The starting design was a nanobody of 112 residues, directed at a YCII-related domain-containing protein from a Planctomycetota bacterium.

Target sequence: MPYFVVTIEYIQDMSVVEEHTPAHRAFSAGLKERGLLLMSGPFNPRTGGMLLLKAESVNDAVAAFEDDPFKKLDIAKYDIREWIPKVGIELFEQ

Starting nanobody: EVQLVESGGGLVQAGGSLRLSCVASGILSRLNAMAWYRQPPGNERDWVATINDDNLYYADSVKGRFTVSRDNAKNTLYLQMNSLEPEDTATYYCWDDLRNIWGQGTLVTVSS

Predicted starting complex, target first:
Amino acid sequence: MPYFVVTIEYIQDMSVVEEHTPAHRAFSAGLKERGLLLMSGPFNPRTGGMLLLKAESVNDAVAAFEDDPFKKLDIAKYDIREWIPKVGIELFEQ
Amino acid sequence: EVQLVESGGGLVQAGGSLRLSCVASGILSRLNAMAWYRQPPGNERDWVATINDDNLYYADSVKGRFTVSRDNAKNTLYLQMNSLEPEDTATYYCWDDLRNIWGQGTLVTVSS
């Protein structure tokens, strides 16, 4: 099953981002419970963040974010790339 | 299990100051980002300030009056509130971004 690196870049003011961050974290926890999200976190400095997904296709990875508050409210723009892990793959699959 | 406990709230006159504390119970060996939110009576919870490493962020309504800081040795997040206004009246909550957990809140009342 393919892996995807998703990066987000905030395109609204930080106050808007912060107001919706707890809801975004709850959404991300929901993805993890569904087995789609492996890990995620913000960048430092906080210009956006990264999510690591495992999904059947790029279309499924894209669709995973339809209910994301950051997507629905246009708080961030998304870049989704299939990623082929090499070094360290044993941490995900044995 | 990590829990957050806020303290330092109370009644203060307009123009006064308060310092809020948020103590994390349990081990927080990786305090990354923490924040303060507030809920005015009868309103939604609003963002106040965030600290993430060396980066400090503030809502426009509190810039220049409030300062967020932390003491990693004491697992404590602080909010220094100066030049308080009646509009700052709210229950103040500490939030841990890593675990998406909230404290129970501490009430701040600013009288005119």

Numbering runs sequentially along each chain rather than following an antibody scheme. All structures and binding effects described here were computed, not observed in experiments.

The nanobody sat against a helical stretch of the target. Its framework residues Y37 and W102 rested on target P22, and W47 on target S15 and E19. In CDR2, T50 lay against target E18 and Y57 against target M14. In CDR3, W95 covered target T21 and P22, while D97 formed a salt bridge with target R25 and N100 leaned on that same arginine.

Each step mutated the reference, meaning the best nanobody so far.

## Step 1: N52F and D53P

With N52F and D53P, predicted association with the target deteriorated. In CDR2, N52 had only grazed target R46, and D53 had no lasting contact. The variant could not be placed confidently, so it was unclear whether the bulky ring or the backbone-restricting proline was responsible.

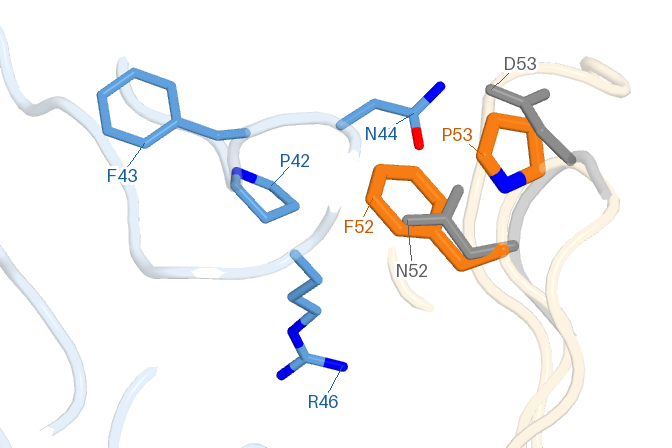
N52F and D53P laid onto the earlier pose near target P42, F43, N44 and R46, with old side chains gray, new ones orange and target residues blue. These views use one predicted model apiece and draw its polar contacts as dashes; the text goes by what most predictions agree on, which may be fewer bonds.

## Step 2: D97Q

The calculation placed D97Q below the reference, and no reliable pose emerged. Glutamine can hydrogen-bond but lacks the negative charge that had paired D97 with target R25, which suggested that the salt bridge helped anchor CDR3.

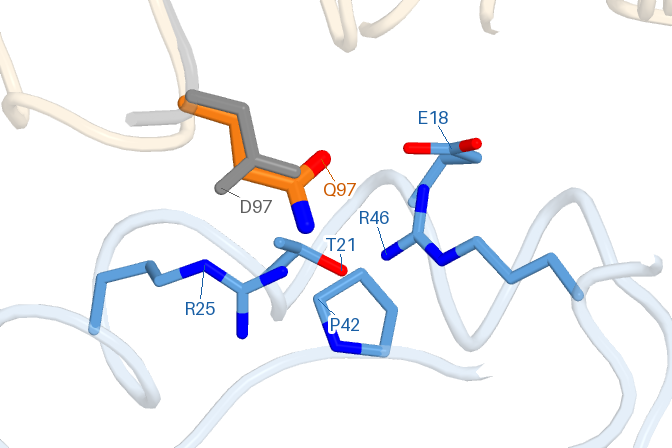
D97Q laid onto the earlier pose, near target E18, T21 and R25.

## Step 3: S29F, L31K and N52R

Against the reference, S29F, L31K and N52R together gave far stronger predicted binding. In CDR1, position 29 made no steady contact before or after, and K31 only brushed target N44. R52 now lay against target E18 and R46, forming a salt bridge with E18. That bridge plausibly outweighed repulsion from the positive R46, although this step could not separate the mutations. All three entered the reference.

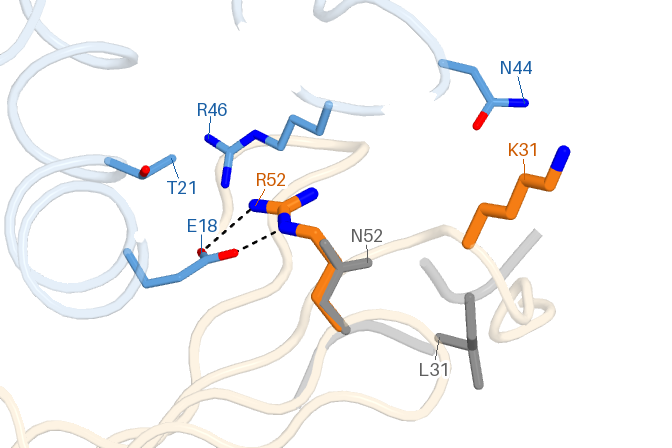
N52R and L31K near target E18, T21, N44 and R46, with the old binder laid onto the new pose.

## Step 4: N100S

Once N100S was introduced, binding was expected to increase, and the mutation was kept. Asparagine had pressed against target R25, whereas the shorter serine hardly reached it. Perhaps this left the arginine more room beside the nanobody's D97, but the contacts alone did not explain the gain.

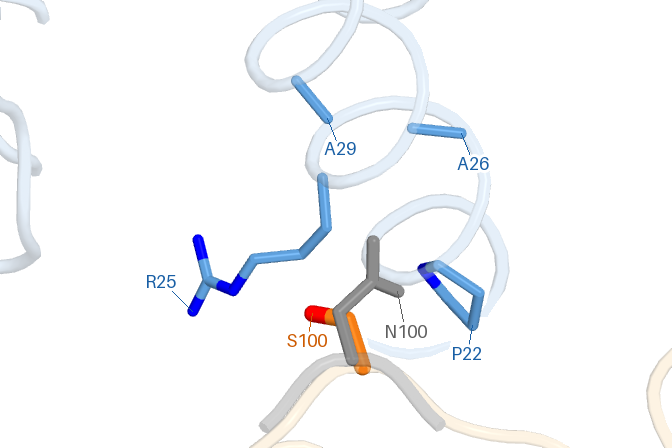
N100S near target P22, R25, A26 and A29.

## Step 5: D53G and L98D

Adopting D53G and L98D would, by prediction, have loosened the hold on the target. Neither position made steady contact before or after, so the interface offered no explanation. Added flexibility in CDR2 or the new charge in CDR3 may have acted indirectly.

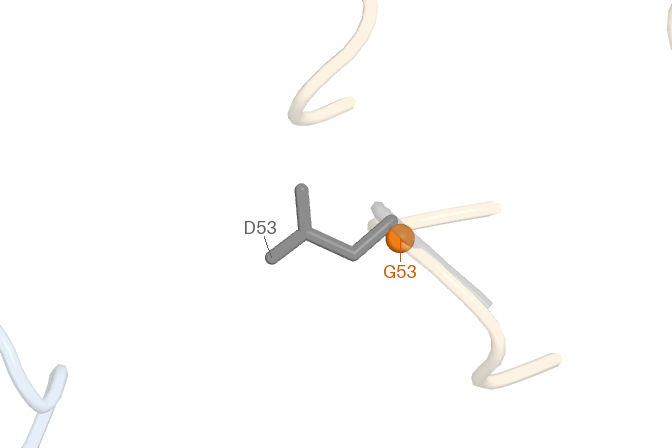
D53G, with no target residue close enough to be drawn.

## Step 6: W95E, D97Q and S100W

With W95E, D97Q and S100W, modelled association deteriorated sharply, leaving no dependable pose. W95 had spread over target T21, P22 and R25, a surface that a small, charged glutamate would cover poorly. The variant also lost the aspartate facing R25 and gained a large ring beside it, so any of the three could have contributed.

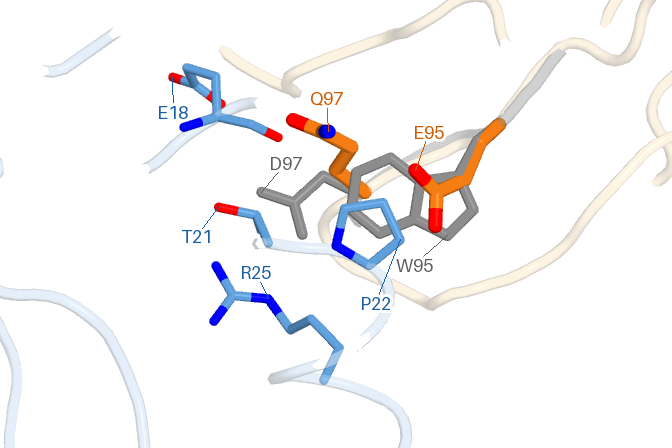
D97Q and W95E laid onto the earlier pose, near target E18, T21, P22 and R25.

## Step 7: T50I and W95F

The prediction put T50I with W95F far below the reference, without a confident placement. Isoleucine removed the threonine hydroxyl and added nonpolar bulk beside target E18. Phenylalanine kept position 95 aromatic but offered less surface for target T21, P22 and R25. The cost could not be divided between them.

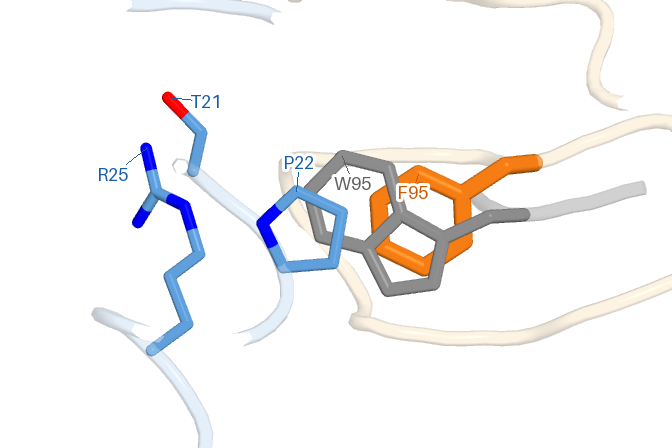
W95F near target T21, P22 and R25.

## Step 8: A33G and R99F

Compared with the reference, A33G with R99F was computed to bind more strongly, and both were carried forward. Neither position contacted the target steadily in either form. Elsewhere, however, the nanobody's R52 no longer sat close to the like-charged target R25. Relief of that repulsion may have helped, though neither mutation was tested alone.

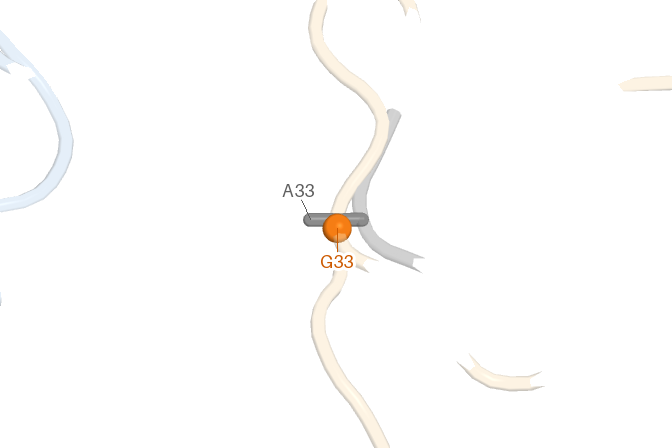
A33G, with no target residue near enough to appear.

## Step 9: R52G

Once R52G was made, expected binding fell steeply and the pose became uncertain. Glycine has no side chain to replace the salt bridge with target E18 or the packing against E18 and R46. This single mutation supported the idea that R52 had contributed much of the gain in step 3.

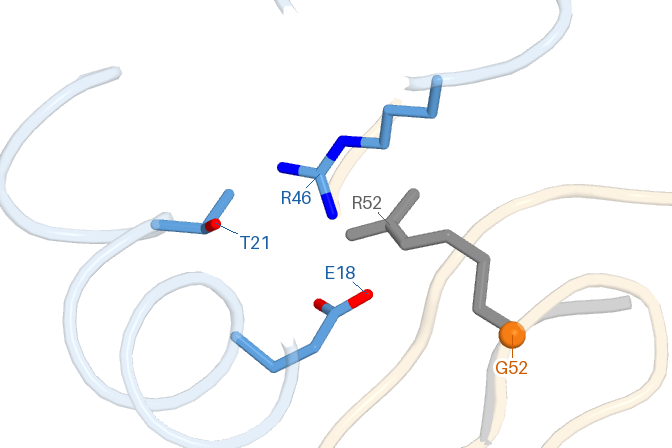
R52G laid onto the earlier pose, near target E18, T21 and R46.

## Step 10: F29H and R52N

Had F29H and R52N been adopted, the predicted hold would have been much weaker. Position 29 remained without steady contact. The restored N52 still touched target E18 and hydrogen-bonded to it, but lost the salt bridge and the packing on target R46. A neutral hydrogen bond seemed a poor substitute for the charge pair, although F29H might have shared the cost.

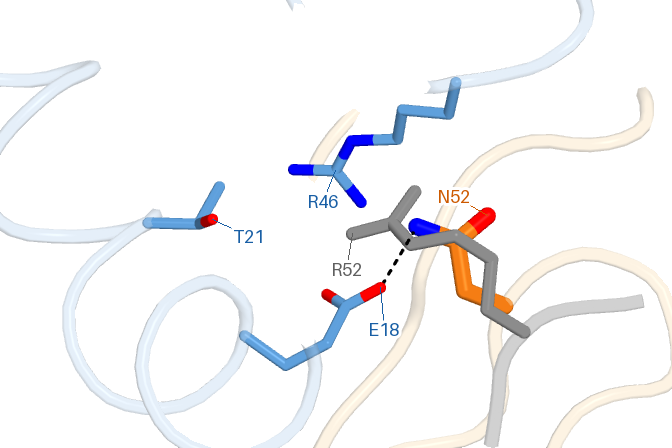
R52N near target E18, T21 and R46.

## Step 11: T50D, Y57R and S100F

With T50D, Y57R and S100F, computed association worsened greatly, and no trustworthy pose was found. Aspartate would bring a negative charge up to target E18. Arginine might seem suited to this acidic helix, but it replaced a flat ring that had rested on target M14, S15 and E18. Phenylalanine added bulk near target R25, a further possible cause.

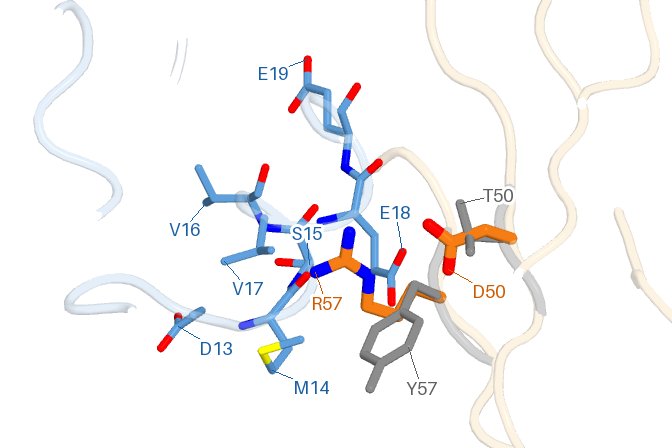
Y57R and T50D laid onto the earlier pose, along target residues D13 to E19.

## Step 12: R52L, Y57A and D97K

The calculation ranked R52L, Y57A and D97K together far beneath the reference and could not settle on a pose. Leucine could not pair with target E18, alanine removed the ring over target M14 and S15, and lysine would face target R25 with a like charge. Losing both salt bridges along with that packing probably left too little to hold the complex.

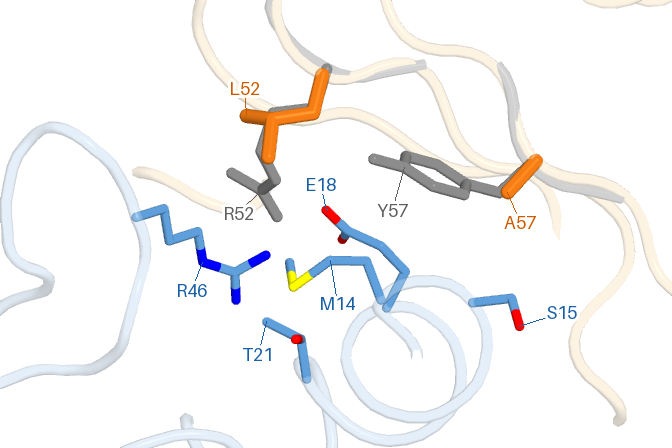
R52L and Y57A laid onto the earlier pose, near target M14, S15, E18, T21 and R46.

## Step 13: Y57T

Against the reference, Y57T was far weaker in predicted binding. Threonine lost the contacts with target M14 and S15 and scarcely reached E18. The surrounding interface shifted too: the nanobody's R52 stopped packing on target E18, Y37 lost its hydrogen bond to the backbone of target E19, and the nanobody's D46 approached the like-charged E19.

The nanobody's W47 gained packing on target E18 and a backbone hydrogen bond with E19, but these did not compensate. The tyrosine appeared to position its neighbors as well as supply contact.

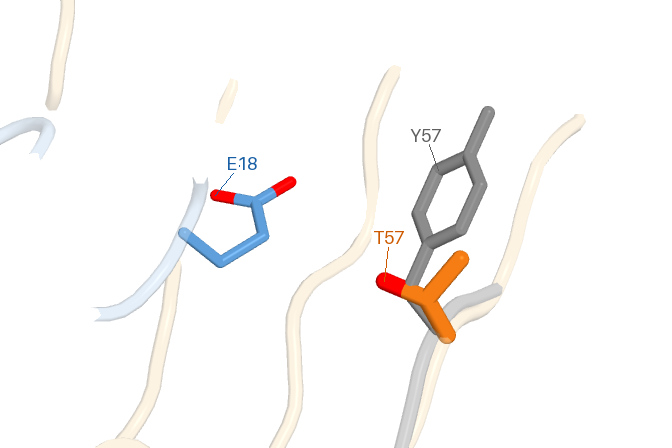
Y57T near target E18, with the old binder laid onto the new pose.

## Step 14: T50H

Once T50H was introduced, binding was expected to drop substantially, with no reliable placement. Histidine can hydrogen-bond to glutamate, but its ring may not have fitted where threonine met target E18. The earlier isoleucine and aspartate variants, though mixed with other mutations, were consistent with a need for something small, polar and uncharged.

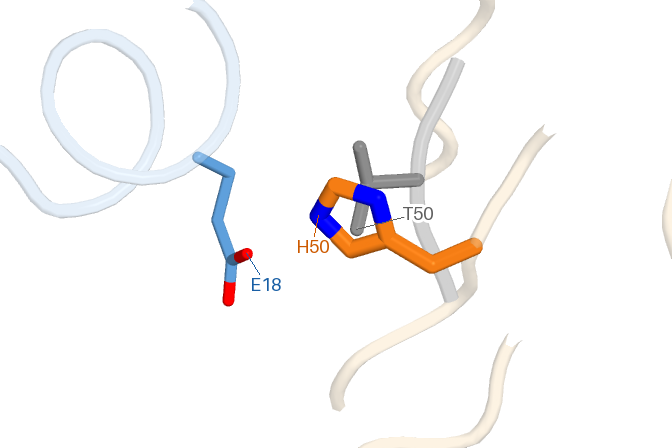
T50H beside target E18.

## Step 15: T50I, Y57L and D97S

Adopting T50I, Y57L and D97S would have greatly weakened the modelled grip, and the pose was again unresolved. Isoleucine and leucine offered hydrophobic surface along target M14, S15 and E18, but lacked the hydroxyls and shapes of the residues they replaced. Serine gave up the charge pairing with target R25. No individual effect could be separated.

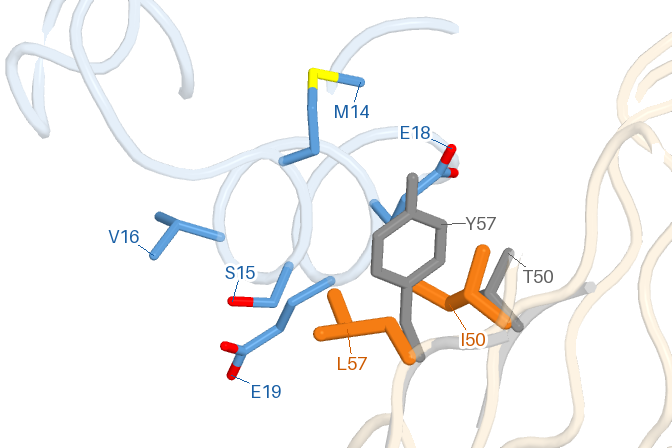
Y57L and T50I laid onto the earlier pose, near target M14, S15, V16, E18 and E19.

## Step 16: W95Y and S100D

With W95Y and S100D, predicted association declined markedly. Tyrosine kept the contact with target P22 but lost T21 and R25, suggesting that spanning all three took tryptophan's double ring. D100 only skimmed target R25 and A26 and formed no salt bridge, despite its suitable charge. Either mutation could have contributed to the loss.

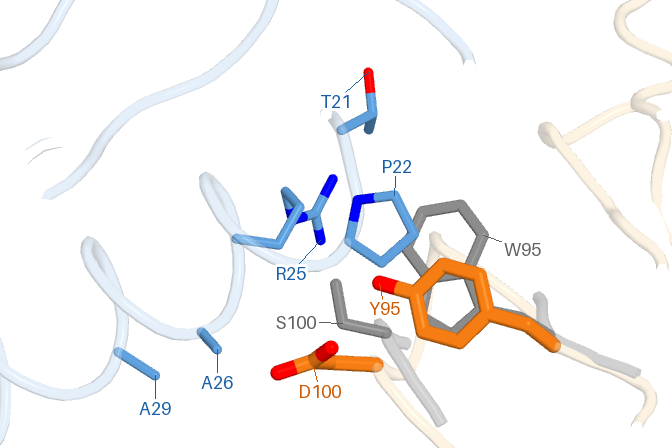
W95Y and S100D near target T21, P22, R25, A26 and A29.

## Step 17: R52N, Y57N and S100E

The prediction set R52N, Y57N and S100E far below the reference, with no confident pose. The two asparagines removed the charge facing target E18 and the ring covering target M14 and S15, both features whose loss had been costly before. Any attraction between the new glutamate and target R25 was apparently insufficient.

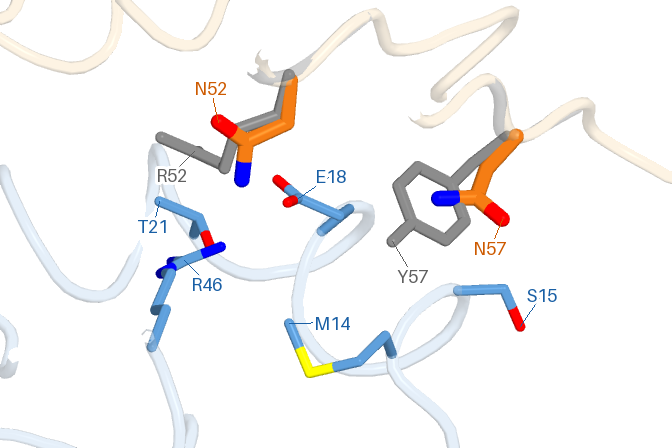
R52N and Y57N laid onto the earlier pose, near target M14, S15, E18, T21 and R46.

## The final design

The best design was the reference established in step 8, carrying S29F, L31K, A33G, N52R, R99F and N100S. It had a confidently modelled interface and was predicted to bind far better than the start.

Final nanobody: EVQLVESGGGLVQAGGSLRLSCVASGILFRKNGMAWYRQPPGNERDWVATIRDDNLYYADSVKGRFTVSRDNAKNTLYLQMNSLEPEDTATYYCWDDLFSIWGQGTLVTVSS

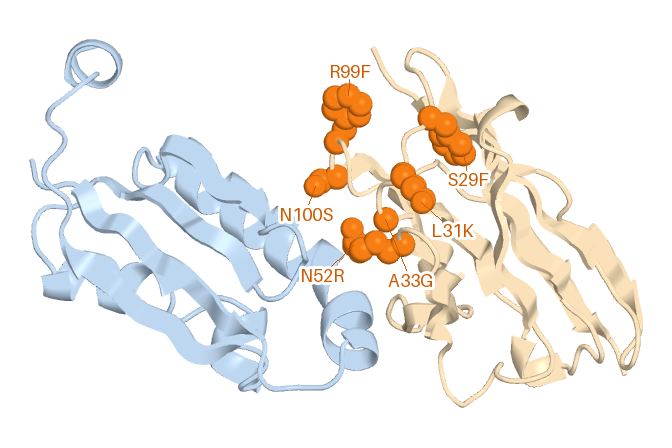
The whole final complex, with the target pale blue, the binder pale orange and side chains that differ from the start shown as orange spheres.

The predictions favored a binder that answered two charges on the target: arginine at position 52 for target E18, and aspartate at 97 for target R25. They also favored broad aromatic side chains, with Y57 over target M14, S15 and E18, and W95 over target T21, P22 and R25, although W95 was never changed alone. The framework's Y37, W47 and W102 went untested but completed the surface, with Y37 hydrogen-bonding to the backbone of target E18 and E19.

Small polar residues were preferred alongside these anchors, threonine at 50 and serine at 100. The changes to avoid, on these predictions, were neutralizing either salt bridge, shrinking the rings at 57 or 95, and adding bulk or negative charge at 50.